User: A phenylalanine on a helix near the target's C-terminus lies against both a helix and strands of my starting minibinder. The target is a substrate-binding domain-containing protein from Streptomyces lavendulocolor.

Target: MDVRIETVPDDAPVPALLADLVDVALVTKPDLQMDRVSLTRLFEDEMVAVVPAGHPWARRAHLTARDFDGADLVLYDFYDQKRIPSMPLPIPAGARPARITTMPVVTDLVVEMVAGGQGVTVLPNWVAAPYTTSHGLALVRIGARPLTRTWFCATRTGTHPPHVEAFVEELTSRLRAPRTTGPDGPGS

Starting binder: MFEILSARLKVSKNGGKIILVADFELENDDKDYVRVLIVSDTDDDDDDFNPSVDIPLFLVDLLSSS

Structure prediction before any mutation:
């Protein structure tokens, strides 16, 4: 998938919804203004380290920034700071990895590199979970507390065109109901 | 079913907000689309790492018809 990248000064979801610039907003910080916006809680995820099952990290209760010092990372190419200088890495602040290898946005490629011993990665738990058995991987918590996010769907209040309503129904059905994407996909 | 028409990744000038704009077309109807803004904010604390971008892209794959 070819993703266009740009730097923006301010792109707030509520103004965009109210100005009809977008139909749906998916957000992790919904506690701002709820006037004229409808919010639906979707799911919660956790960012985890993904390592080979035999990797020393697999036995850890959690990782710290120091663990990532000198680590070899395998990441999606949108983390390549030569392409996006302001892109934060998905590791604890202050960590100093030894090497970052970037791959196209294809989960199988990243997972195969990790399983092959080329390094470790960081992914949402529900993305990585289907690969743990099939590729011999372990998921390891980062930090003393889980790095969790709660996702919400936001729309303008009132009525919407049928195709927007169909999209929201499909979205919420897939993310809140028992899923068909594997045993450990996003729960609802 | 919906198929992705386009995706556009944006990063705020301080790296504290990651934004994906994705357009989804309803299968068999190439005139109507849904524009989705996906925002994963970090905390305002600059000491936290920002894990945010992955779910927008995987969400696109999850909702794809292929």
């Amino acid at each position: 998938m070819d993703v266009r990248i740009e730097t923006v000064p301010d792109d707030a979801p509520v103004p965009a919804l109210l100005a009809d610039l977008v139909d749906v907003a998916l957000v992790t910080k919904p506690d701002l203004q709820m006037d004229r916006v409808s919010l639906t809680r979707l799911f919660e995820d956790e960012m985890v380290a993904v390592v080979p099952a035999g990797h020393p990290w697999a036995r850890r209760a959690h990782l710290t920034a120091r663990d990532f010092d000198g680590a070899d990372l395998v990441l999606y190419d949108f983390y390549d700071q030569k392409r996006i200088p302001s892109m934060p890495l998905p590791i604890p602040a202050g960590a100093r990895p030894a090497r970052i290898t970037t791959m196209p946005v294809v989960t199988d490629l990243v997972v195969e590199m990790v399983a092959g011993g080329q390094g470790v990665t960081v992914l949402p738990n529900w993305v990585a979970a289907p690969y743990t058995t099939s590729h011999g991987l372990a998921l390891v918590r980062i930090g003393a507390r889980p790095l969790t996010r709660t996702w919400f769907c936001a729309t303008r209040t009132g009525t919407h065109p049928p195709h927007v309503e169909a999209f929201v129904e499909e979205l919420t059905s897939r993310l809140r109901a028992p899923r068909t994407t594997g045993p450990d996909g996003p729960g609802s | 079913m919906f198929e992705i028409l386009s995706a556009r990744l944006k990063v705020s000038k301080n790296g504290g907000k990651i934004i994906l704009v994705a357009d989804f077309e309803l299968e068999n109807d190439d005139k109507d689309y849904v524009r989705v803004l996906i925002v994963s904010d970090t905390d305002d604390d600059d000491d936290d790492f920002n894990p945010s971008v992955d779910i927008p892209l995987f969400l696109v794959d999850l909702l794809s018809s292929s």

Advisor: That is the target's F167. Every structure and outcome here comes from computation, with nothing measured in an assay. Below, substituted residues are the binder's, and the partners they touch are the target's.

User: What happens with R35->F, F49->I and P56->V?

Advisor: Strand residue R35 touches V22 and hydrogen-bonds through its backbone to D23 and V24. Loop residue F49 rests against P90, I91, P92, I142 and L147, while P56 has no steady partner. The calculation strongly disfavors this design and finds no reliable pose. Isoleucine may fill that hydrophobic patch less well.

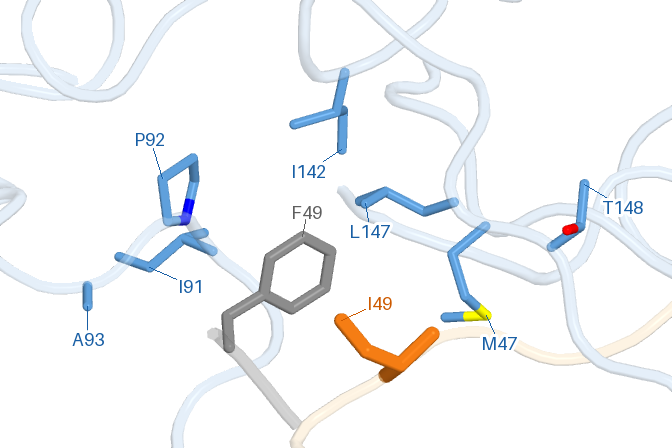
F49->I overlaid on the earlier pose near I91, P92 and L147, with the old side chain gray, the new one orange and target residues blue. These views use one predicted model apiece and draw its polar contacts as dashes; the text follows the consensus of the predictions, so the two can differ.

User: And S12->K, R35->W and F49->G?

Advisor: S12 only grazes V8 and S86; the other two sit as before. This is a far poorer predicted binder than the start, with no dependable placement. Glycine removes the ring altogether, and tryptophan may suit the acidic D23 less than arginine does.

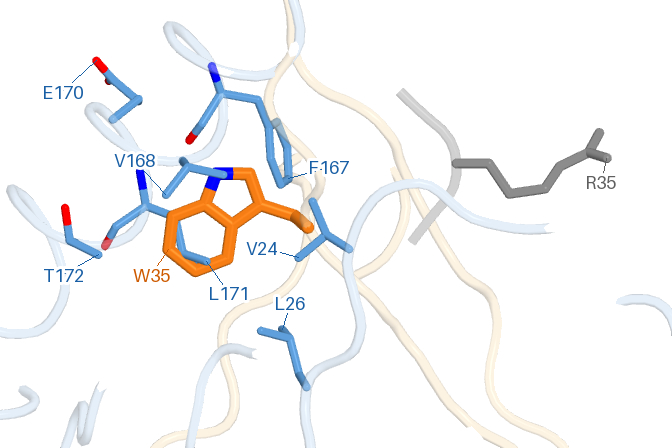
R35->W overlaid on the earlier pose, with V24, L26 and F167.

User: What about G15->W, V36->W, S40->W and I55->V?

Advisor: G15 skims S86 and P88, V36 nestles against V24, L26 and F167, S40 meets W151, and helical I55 touches F43, W126 and W151. The modelled interface deteriorates sharply, leaving the pose uncertain. The tryptophans could crowd spaces suited to small residues.

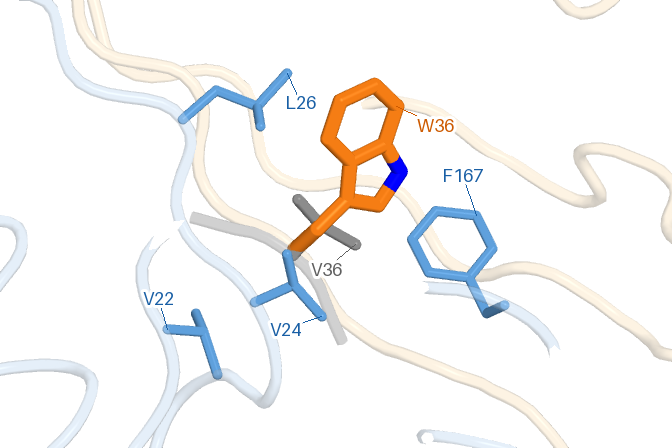
V36->W beside V24, L26 and F167.

User: How do V34->A, R35->Y, D44->E and L57->F fare?

Advisor: V34 contacts H163, V164 and F167, R35 lies by D23, D44 brushes K29, and L57 meets F78 and V105. The set is predicted to be highly deleterious, with no trustworthy pose. Every aromatic tried at 35 accompanies a large loss, though always alongside other substitutions.

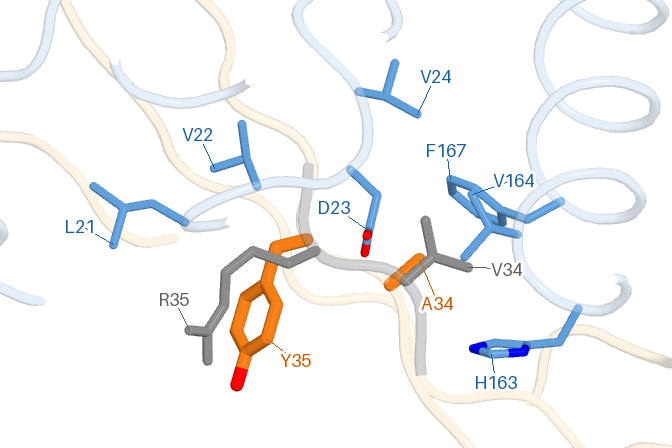
R35->Y and V34->A near D23, H163 and F167.

User: Take F2->Y, L37->V, F58->Y and L63->T.

Advisor: F2 touches A166 and F167; L37 covers P13, V22 and A25; F58 meets W126 and V127; L63 meets F167 and L171. The modelled interaction gets weaker. Y2 gains a hydrogen bond to F167's backbone, but V37 loses P13, Y58 loses V127, and T63 has no steady partner. Lost hydrophobic contact probably outweighs the new bond.

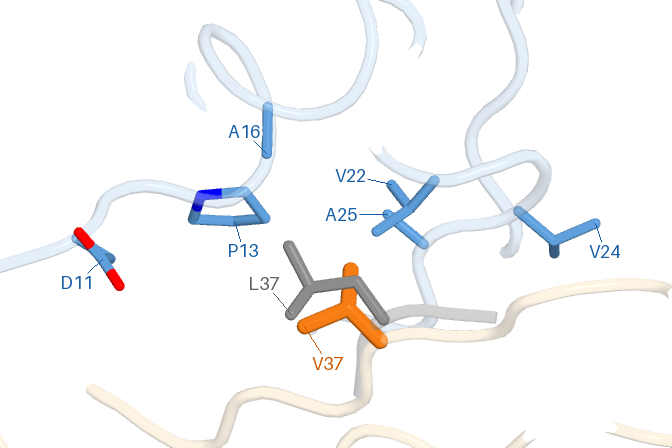
L37->V near P13, V22 and A25.

User: What of K17->Q, I38->L, I55->L and L62->A?

Advisor: K17 grazes D11, I38 contacts L26 and W151, I55 sits among the aromatics, and L62 touches L175 and bonds through its backbone to R174. The calculation disfavors this design and cannot place it with confidence. The surface around W151 may prefer isoleucine's shape.

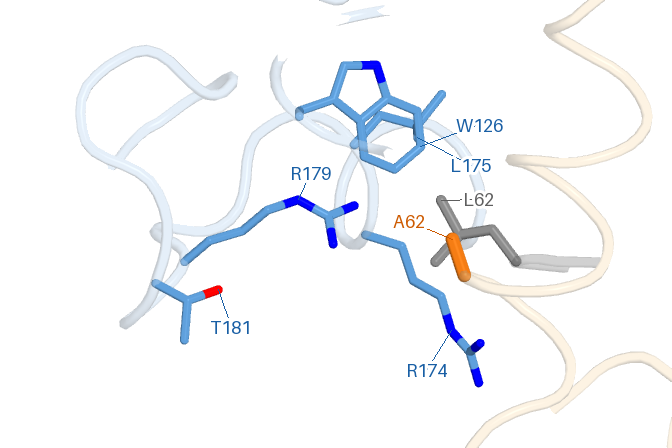
L62->A near R174 and L175.

User: And L26->I, D32->E and D47->P?

Advisor: The binder's L26 has no steady contact, D32 touches H163, and D47 skims A93. This is a better predicted binder and becomes the best design so far. I26 now reaches F167, while E32 and P47 keep the same partners. The added hydrophobic contact may help, though contacts also shift elsewhere.

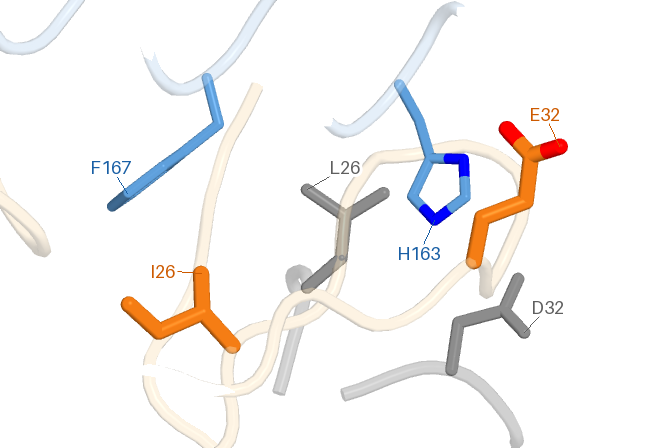
D32->E and L26->I beside H163 and F167.

User: From there, what do S6->T, E32->A, D44->S and P47->K do?

Advisor: S6 and D44 have no steady partners, E32 touches H163, and P47 grazes A93. The modelled interface improves, so all four carry forward. A32 still touches H163, suggesting that contact needs no acid, and the other three lack steady partners. The binder's A7 gains a backbone bond to D2. Shedding negative charge might suit this acid-rich target, but the contacts offer no clear explanation.

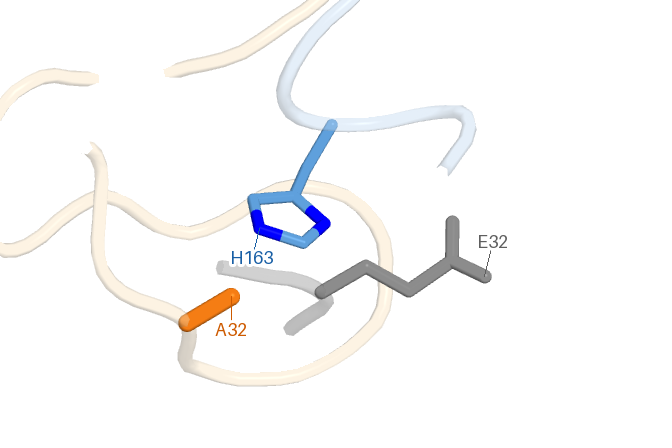
E32->A beside H163, with the old binder overlaid on the new pose.

User: How about K10->R, P51->I, V53->F and I55->V?

Advisor: K10 touches E6 and V8, P51 skims M47 and R149, V53 skims Y79 and R149, and I55 meets F43, W126 and W151. Against the best design so far, the modelled interaction gets much weaker. R10 forms a salt bridge with E6 and I51 meets M47, but V55 retains only W151. Valine may be too short to span the aromatic patch.

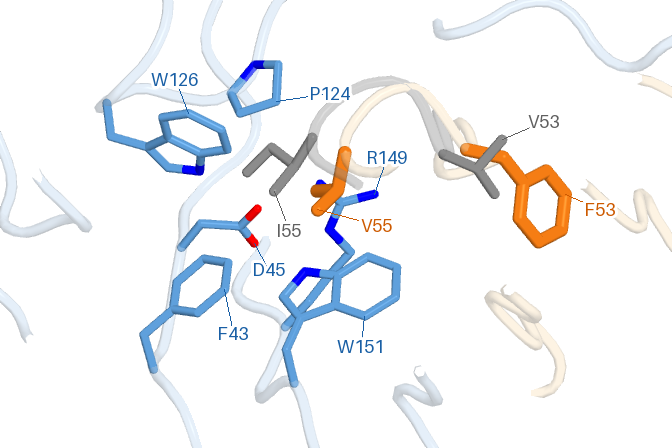
I55->V and V53->F near F43, W126 and W151.

User: What about K13->R, V53->F and V60->R?

Advisor: K13 lies against S86 and P88, V53 brushes Y79 and R149, and V60 touches M1. These are predicted to be deleterious. Neither arginine finds a steady partner. F53 reaches W151, but the binder's I55 loses F43, so the ring may disturb its neighbor.

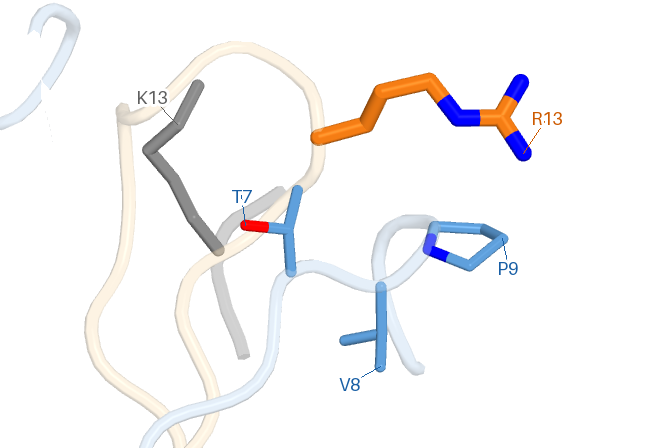
K13->R near T7, V8 and P9, with the old binder overlaid on the new pose.

User: Consider S52->I, D61->V and L62->Y.

Advisor: S52 hydrogen-bonds to Y79, touches P90 and bonds through its backbone to R149. D61 has no steady partner, and L62 grazes R174. The design is heavily disfavored by the calculation. Y62 gains contacts with R174 and L175, yet I52 merely brushes M47. Losing serine's hydrogen bonds is a plausible cause.

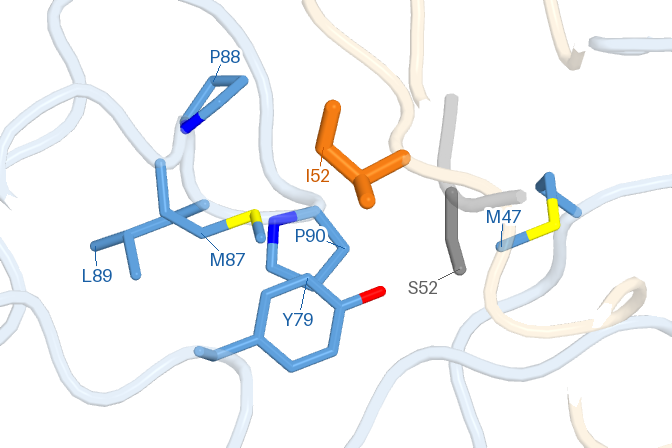
S52->I near M47, Y79 and P90.

User: And F2->N, R8->K and D54->S?

Advisor: F2 covers A166, F167 and E170, R8 lies against the like-charged R4, and D54 touches P124. The modelled interface deteriorates greatly, and no convincing pose emerges. Asparagine is probably a poor replacement for a ring against F167, though the other substitutions may contribute.

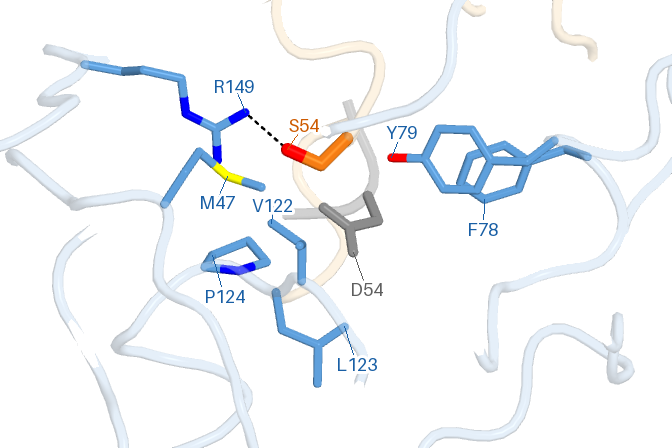
D54->S near Y79, P124 and R149.

User: What happens with L9->F, K13->R and I26->V?

Advisor: L9 touches M1 and V3 and pairs its backbone with D2 and R4. K13 meets S86 and P88, and I26 now sits against H163. The result is a much poorer predicted binder. V26 keeps H163 and F9 keeps the pairing, but F9 loses V3 and R13 again lacks a partner. Both larger side chains may fit less well.

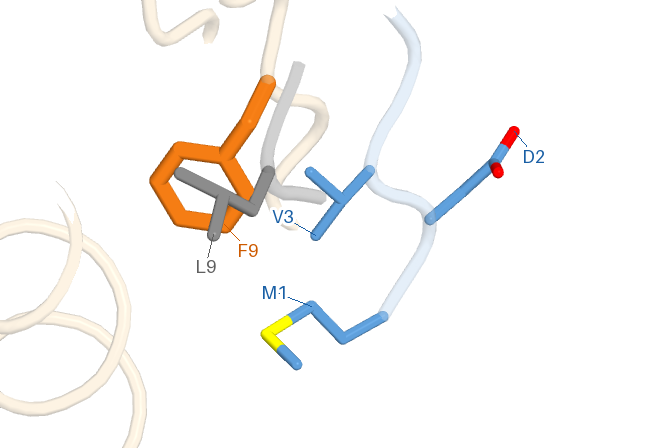
L9->F beside M1, D2 and V3.

User: How do A7->R, I18->Y and K47->N compare?

Advisor: A7 touches M1 and bonds to D2's backbone, I18 contacts Y79, M87 and P88, and K47 has no steady partner. They are predicted to be strongly deleterious. The pose shifts: R7 loses the D2 bond, Y18 trades Y79 and M87 for S86, and N47 reaches L147. The added bulk may disrupt strand pairing.

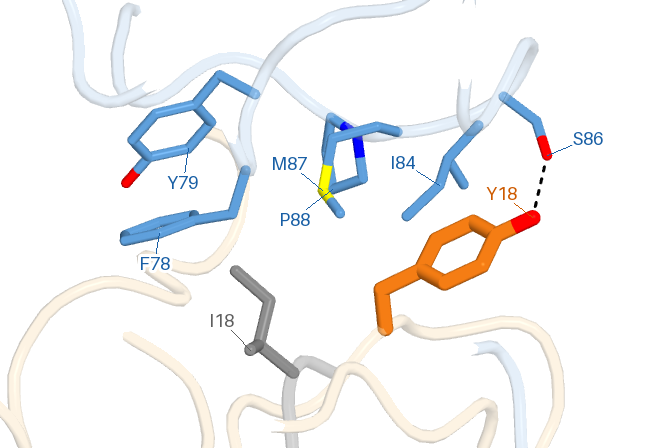
I18->Y near Y79, M87 and P88.

User: What about R8->Y, D48->W and L62->T?

Advisor: R8 sits against R4, D48 has a backbone bond to A93, and L62 skims R174. The calculation favors this design, and all three are kept. Y8 touches D2, W48 spreads across M47, L147, T148 and R149, and T62 rests against R174. Relieved charge repulsion and a broad new aromatic contact are both plausible reasons.

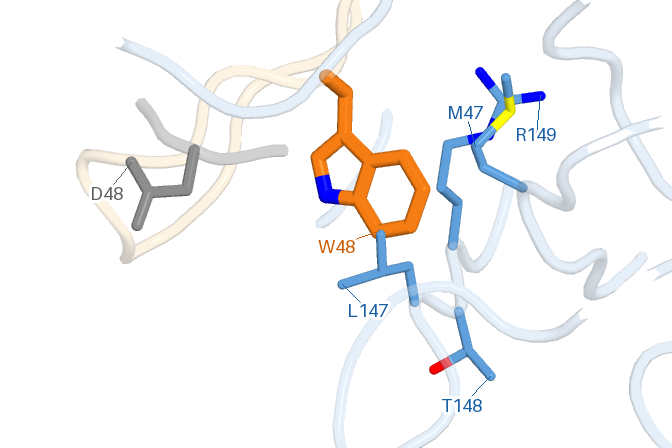
D48->W against M47, L147, T148 and R149, with the old binder overlaid on the new pose.

User: Which design is best overall?

Advisor: That last one, a far better predicted binder than the start, with a confidently modelled interface. It carries S6->T, R8->Y, L26->I, D32->A, D44->S, D47->K, D48->W and L62->T.

Final binder: MFEILTAYLKVSKNGGKIILVADFEIENDDKAYVRVLIVSDTDSDDKWFNPSVDIPLFLVDTLSSS

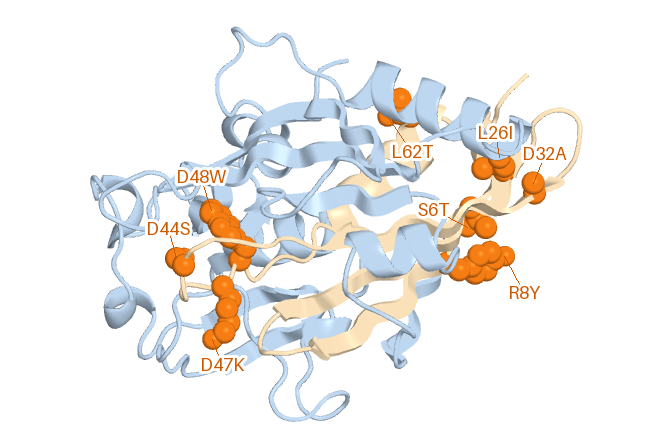
The whole final complex, with the target pale blue, the binder pale orange and side chains that differ from the start as orange spheres.

User: So what does this target want from a binder?

Advisor: The predictions favor backbone pairing along two target stretches: binder positions 7, 9 and 11 with D2 to E6, and 35, 37 and 39 with D23 to T28. They favor hydrophobic side chains around the target's aromatics, with the binder's F2, F24, V34 and V36 on F167, I38 and I55 on W151, and F58 on W126. Binder L9, I18 and L37 cover further nonpolar patches, and the loop rings W48 and F49 lie by L147 and P90.

Among the binder's polar residues, the favored design keeps R35 beside the acidic D20 and D23, serine at 52 for hydrogen bonding, and lysine at 13, while position 8 is uncharged. The predictions argue against aromatics at 35 or 53, arginine at 13, smaller residues at 49, and valine or leucine at 55. Because substitutions always come in groups, each of these preferences remains an inference.